User: The target is a type II toxin-antitoxin system PemK/MazF family toxin from the DPANN group.

Target sequence: MGGILKIASLINPLQKEIVLLPYPFSDLENRKVRPAIIISNNPFNKKSHDCIAIPMTSVIKEIPFSVLVSQQDLSAGKLLKISRVRVDKIFSVEKRLILKKVGILNNQAFEKIKLVLDKIF

Starting nanobody, numbered sequentially: QLQLVESGGGLVQPGGSLRLSCEASGFTFSDSIMGWYRQAPGKQRELVAFINEESSAIYADSVKGRFTISRDNAKNTVYLQMNSLRPEDTAIYYCAKIPDFADSDDDDSDDYWGKGTPVTVSS

The two are predicted to dock like this:
Amino acid sequence: MGGILKIASLINPLQKEIVLLPYPFSDLENRKVRPAIIISNNPFNKKSHDCIAIPMTSVIKEIPFSVLVSQQDLSAGKLLKISRVRVDKIFSVEKRLILKKVGILNNQAFEKIKLVLDKIF
Amino acid sequence: QLQLVESGGGLVQPGGSLRLSCEASGFTFSDSIMGWYRQAPGKQRELVAFINEESSAIYADSVKGRFTISRDNAKNTVYLQMNSLRPEDTAIYYCAKIPDFADSDDDDSDDYWGKGTPVTVSS
């Protein structure tokens, strides 16, 4: 008879997923929980302690190098507010800081983000 | 009506322990991410620990290994076990409920927290 192994789950992000995590967008000491989209690909996410993400904001006014995202742009999950993906604010984050998965973008929305990223690089 | 009531704070000597509790009402507790912040005099409020609905937790580096966050969904309660307390842990400790939607850093009311429970670690 074997014991039951209980493992505290590490959330493994997939590309295009929207996650909640504590990140300091503009205040390093005040880590508020914010939504972000995972842009690093699945092989990278599996092997690295980190992933690459882009923050989301509910500020809907036009902002350069951002993509407007609504519920119709998700293939799964729920987005409670229309949001902007701030492509110009790309960052690296430890996977262990991911608190929850809330959804995943469809391919069309993700391609728009990649096009904006190409304009920055 | 969303309510968060912290308790368990007090005066303790360095090296001592305290267990904070936060009783929650007015929302579906089992579906929520819960956490603890603290604010020392003259400093900004800072993250201490968070716990998601599946009991996965993260910690600030300053408390990792000394503090443990846990939850009891049957009692709608989140806990913070604080061990090996130091004078720098002196602060008001706030329980918080974390929204699970897309958010803006301009919405300072996105985190809902209680009135706090004071902790003093004095030599």

Expert: All structures and binding outcomes here are computer predictions, not measurements.

User: Binder I58 in CDR2 rests against target P22, L97 and L99, and F101 in CDR3 against target L80. Is binding lost with I58Q+F101L?

Expert: Yes, predicted binding declines, and no reliable pose emerges. Polar glutamine probably suits that hydrophobic patch poorly, though losing the aromatic ring may also matter.

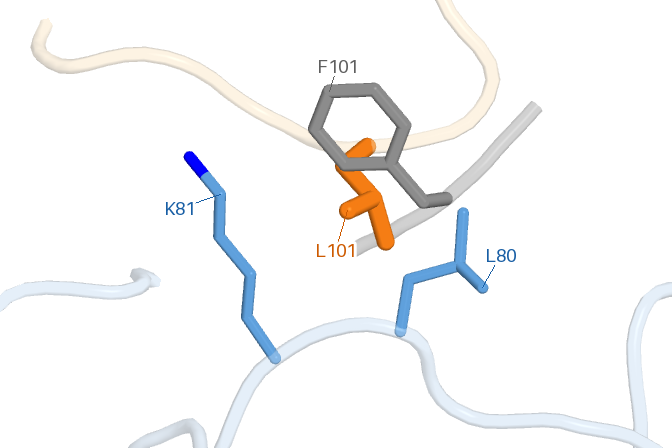
F101L laid onto the parent's pose, with the old side chain gray, the new one orange, and target L80 and K81 blue. Dashes in these pictures mark polar contacts in a single prediction; a bond that most other predictions lack is treated as absent in the text.

User: Binder D103 in CDR3 grazes target T57 and S58. Does D103E help or hurt?

Expert: Neither, by prediction. Glutamate keeps the charge and reaches far enough to lie against target S58, with no evident benefit. The parent sequence stays.

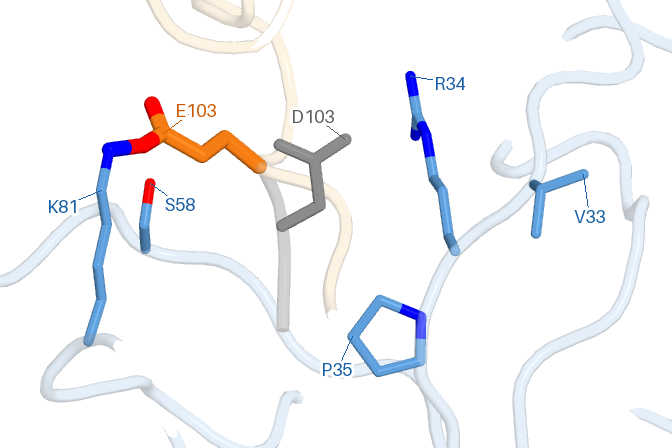
D103E near target R34, S58 and K81.

User: Binder S56 in CDR2 hydrogen-bonds to the backbone of target S9, while D107 in CDR3 has no steady partner. Say what S56D+D107G does to the interaction.

Expert: It loosens the modelled interaction and leaves the pose uncertain. Aspartate cannot donate a hydrogen bond as serine does, and glycine may make CDR3 floppier; either could be responsible.

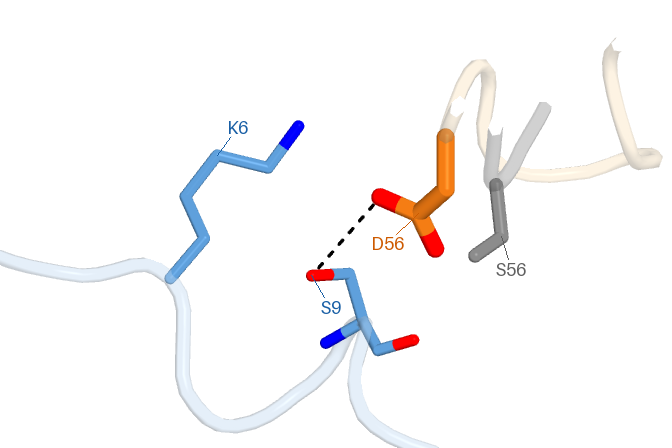
S56D near target K6 and S9.

User: Binder I33 in CDR1 sits against target L99 and K100. What consequence does I33Q have for binding?

Expert: Predicted binding becomes weaker, with no dependable pose. The target's leucine and the hydrocarbon stem of its lysine likely prefer a nonpolar neighbor to an amide.

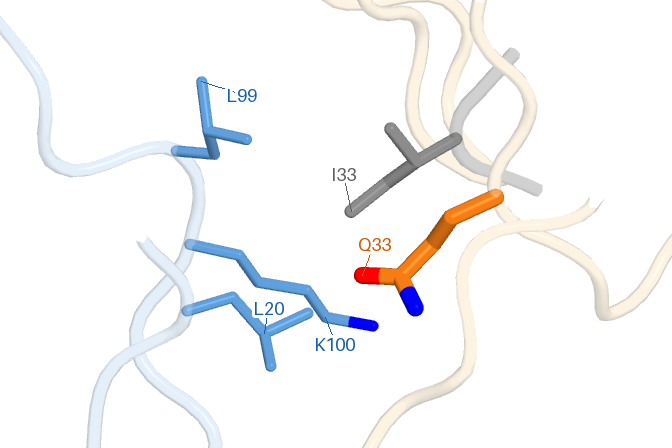
I33Q beside target L20, L99 and K100.

User: In CDR3, binder I98 contacts target V33, and S104 brushes target R34 and T57. Rank I98P+S104H against the parent sequence: which binds more strongly?

Expert: The variant is predicted to bind far more strongly and becomes the parent sequence. The pose shifts: P98 only skims target V33 and R34, while H104 makes a backbone hydrogen bond to target S58. Binder I33, N52 and P99 gain packing against target L20, L99 and R34, respectively. Proline may stiffen the loop in a favorable shape, but neither swap can be credited alone.

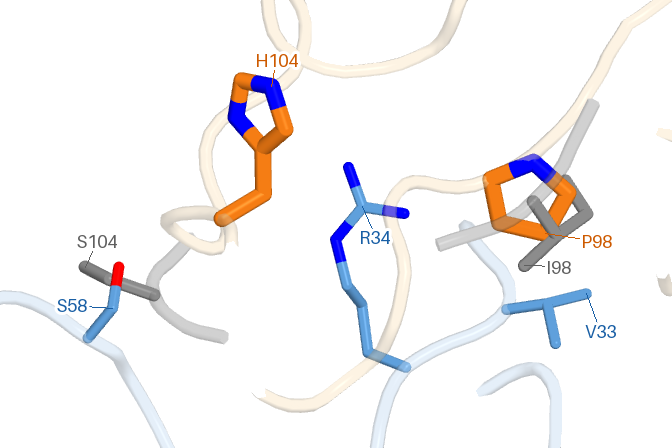
I98P+S104H near target V33, R34 and S58, with the old binder laid onto the new pose.

User: Binder E53 in CDR2 lies along target K100 and forms a salt bridge with it; A102 in CDR3 grazes target L79 and K81. Is binding lost with E53D+A102S?

Expert: No, predicted binding is preserved. D53 keeps the bridge without the packing, S102 meets target L80, and binder H104 adds a backbone hydrogen bond to target K81. These small changes may balance out, and neither swap is kept.

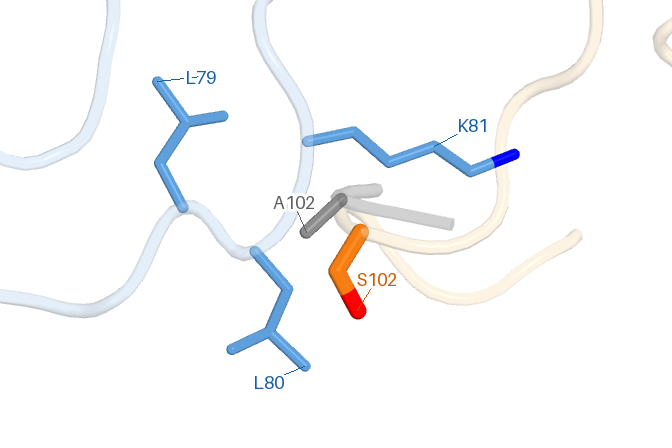
A102S beside target L79, L80 and K81.

User: Binder D31 in CDR1 makes no lasting target contact. Does D31L help or hurt?

Expert: Neither, as modelled, so the parent sequence stands. Leucine finds no partner either, which likely explains the indifference. Binder I33 loses its contact with target L20 at no apparent cost.

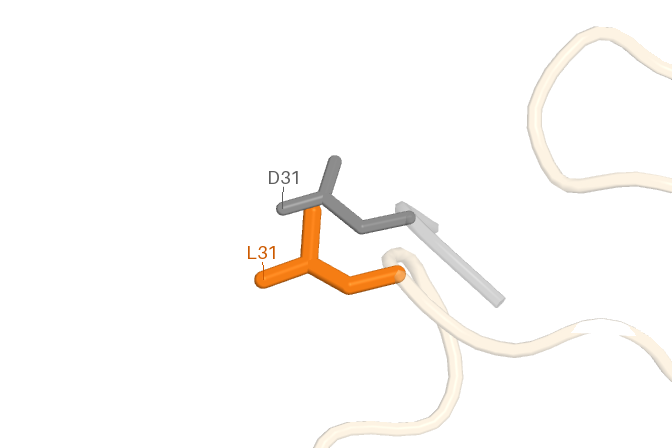
D31L, with no target residue close enough to draw.

User: Binder P98 lightly touches target V33 and R34. Say what P98Y does to the interaction.

Expert: It greatly loosens the predicted interaction, and the binder cannot be placed with confidence. Tyrosine may be too bulky for a site that accepts isoleucine or proline, or the loop may miss proline's rigidity.

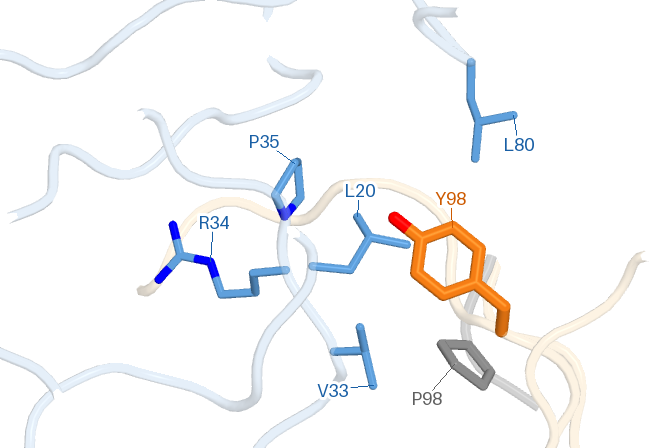
P98Y near target L20, V33, R34 and L80.

User: Binder A102 skims target L79 and K81, and D103 just reaches that same lysine. What consequence does A102L+D103Y have for binding?

Expert: None; computed binding is essentially unchanged, and the parent sequence stays. L102 settles against target L79, while Y103 merely brushes target S58. This stretch of CDR3 seems peripheral enough to accept varied side chains.

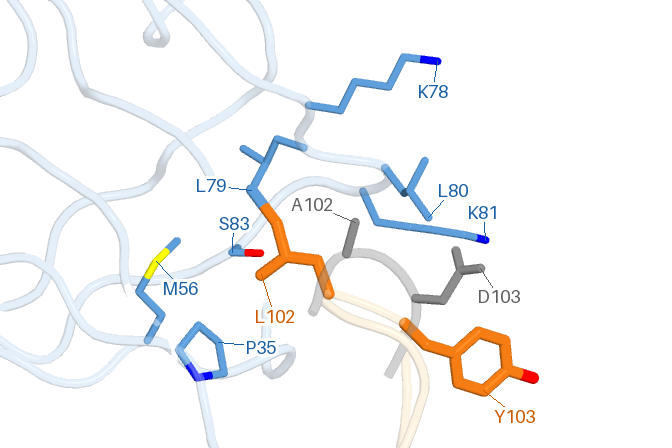
A102L+D103Y near target P35, L79, L80 and K81.

User: Binder N52 in CDR2 nestles against target L99 and hydrogen-bonds to its backbone; D111 in CDR3 forms a salt bridge with target R34. Which binds more strongly, N52W+D111Y or the parent sequence?

Expert: The parent sequence, by a wide predicted margin. The design has no trustworthy pose. Both swaps replace a compact polar group with a large ring, so lost bonds or crowding at either site could explain it.

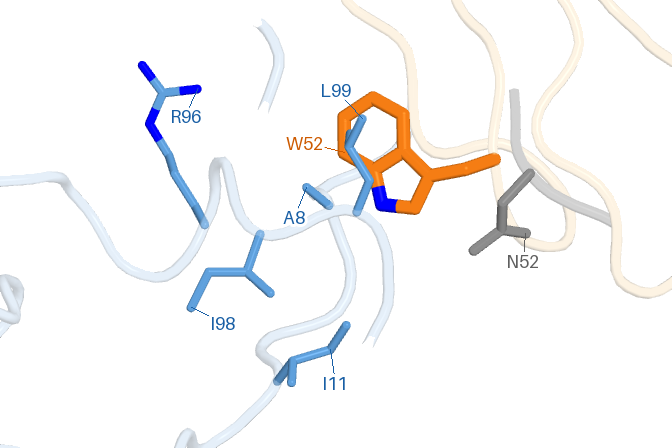
N52W near target I11, R96, I98 and L99.

User: In the current parent sequence, binder S56 only grazes target L99. Is binding lost with S56H?

Expert: No, predicted binding improves, and this design becomes the parent sequence. H56 lies against target I11 and L99 and hydrogen-bonds to the backbone of target I98. Its ring apparently spans a gap that serine cannot, offering both a packing face and a polar nitrogen.

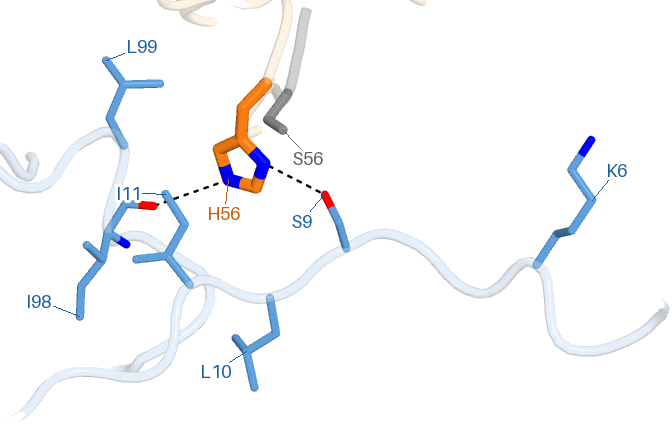
S56H among target S9, I11, I98 and L99.

User: Binder N52 still holds target L99 through packing and a bond to its backbone, while D106 in CDR3 brushes target V59. Does N52Y+D106Q help or hurt?

Expert: It hurts badly in the prediction. Y52 contacts target L99 and K100 but lacks the hydrogen bond. Binder F50 loses target L99, and binder E53 loses both packing and salt bridge to target K100. Fresh contacts, including binder D31 with target K100 and a backbone hydrogen bond from Q106 to target T57, do not compensate. Bulk at binder position 52 is the likely culprit, though it is never tested alone.

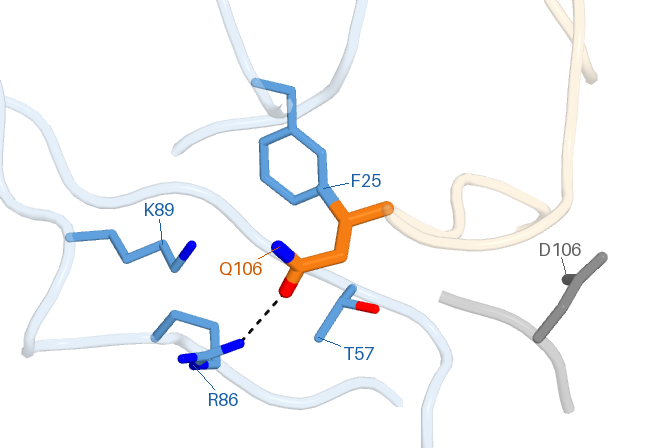
D106Q near target F25, T57, R86 and K89, with the old binder laid onto the new pose.

User: Binder E53 both packs against target K100 and pairs with its charge. Say what E53D alone does to the interaction.

Expert: Nothing notable; the modelled interaction holds, and the swap is not carried forward. The shorter acid retains only the salt bridge, suggesting that charge matters more than length. Binder H56 also gains a hydrogen bond to the backbone of target S9, and binder F101 reaches target L79.

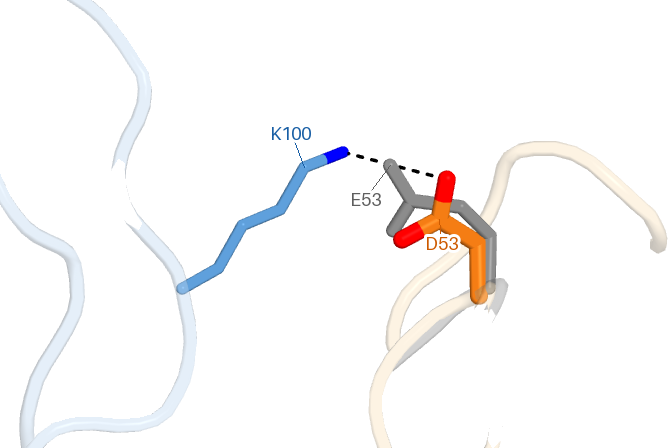
E53D beside target K100.

User: Binder I33 rests on target L99, and F101 on target L80. What consequence does I33F+F101E have for binding?

Expert: Binding is expected to weaken. F33 spreads across target L20, V33, L99 and K100, but E101 finds no stable contact, and binder P99, S109 and D111 all lose their hold on target R34. A charge facing leucine may unseat CDR3, although the larger ring at 33 could contribute.

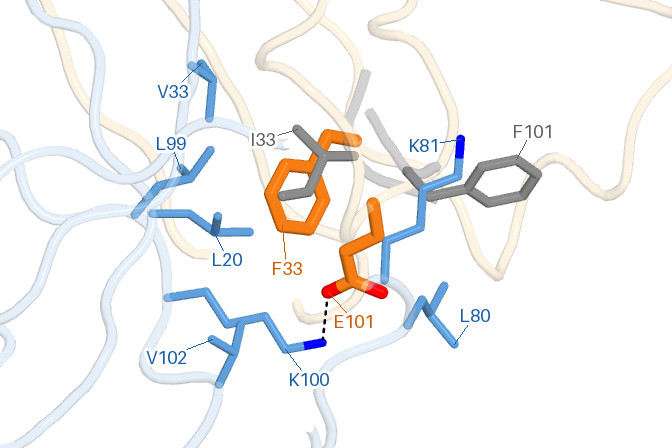
I33F+F101E near target L20, V33, L80, L99 and K100.

User: Binder I58 covers target P22, L97 and L99, and D111 pairs with target R34. Rank I58W+D111E against the parent sequence.

Expert: The parent sequence is predicted to bind much more strongly, and the design yields no convincing pose. Tryptophan plausibly overfills the patch, though the longer acid might also upset the salt bridge.

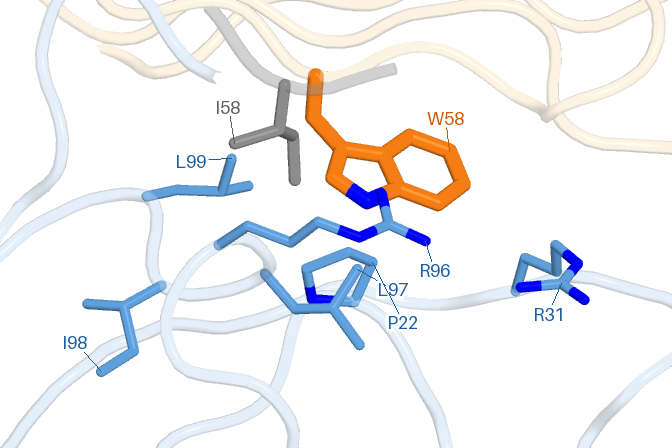
I58W near target P22, R31, L97 and L99.

User: With binder I58 on that same patch of target P22, L97 and L99, is binding lost with I58L?

Expert: Yes, predicted binding declines sharply. Leucine touches the same residues, but the pose shifts. Binder H56 loses target I11 and its bond to target I98, and binder F50 replaces L47 against target P22. Binder D31 and I33 gain contacts with target K100, to no avail. Isoleucine's branching seems to set how CDR2 sits, so hydrophobicity alone is insufficient.

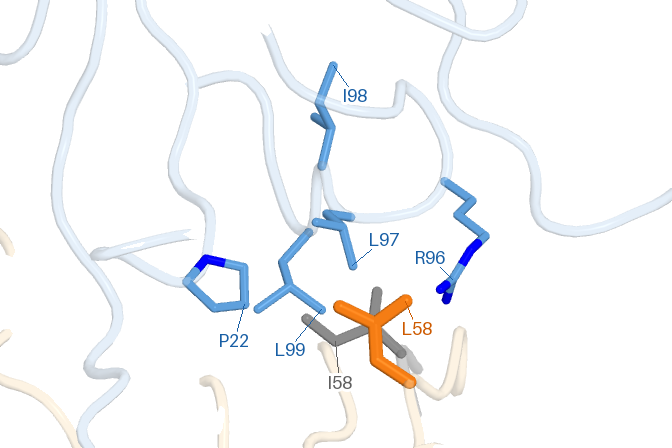
I58L beside target P22, L97 and L99.

User: Which design ranks best overall?

Expert: The one carrying S56H+I98P+S104H, which has a confidently modelled interface and is predicted to bind far better than the start.

Its sequence: QLQLVESGGGLVQPGGSLRLSCEASGFTFSDSIMGWYRQAPGKQRELVAFINEESHAIYADSVKGRFTISRDNAKNTVYLQMNSLRPEDTAIYYCAKPPDFADHDDDDSDDYWGKGTPVTVSS

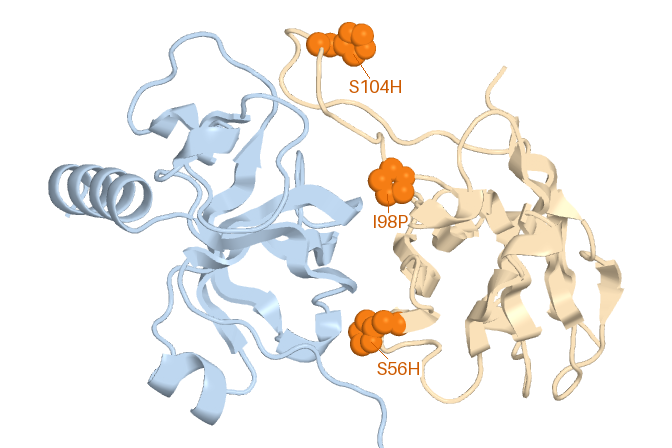
The final complex, target pale blue and binder pale orange, with S56H+I98P+S104H as orange spheres.

User: What does this target want from a binder?

Expert: The predictions favor a close fit around target L99: nonpolar binder I33 and F50, a compact hydrogen-bonding N52, histidine at 56, and specifically isoleucine at 58. Either acid at binder position 53 can pair with target K100. In the framework, binder Y37 bonds to the backbone of target R31, and L47 covers target P22.

In CDR3, they favor P98 together with H104, a hydrophobic F101 against target L80, and acidic D110 and D111 opposite target K32 and R34. Binder positions 31, 102 and 103 tolerate the swaps tried.

They argue against glutamine at 33, leucine at 58 and tyrosine at 98. Paired swaps also suggest, less certainly, avoiding large rings at 52 or 58 and acids at 56 or 101.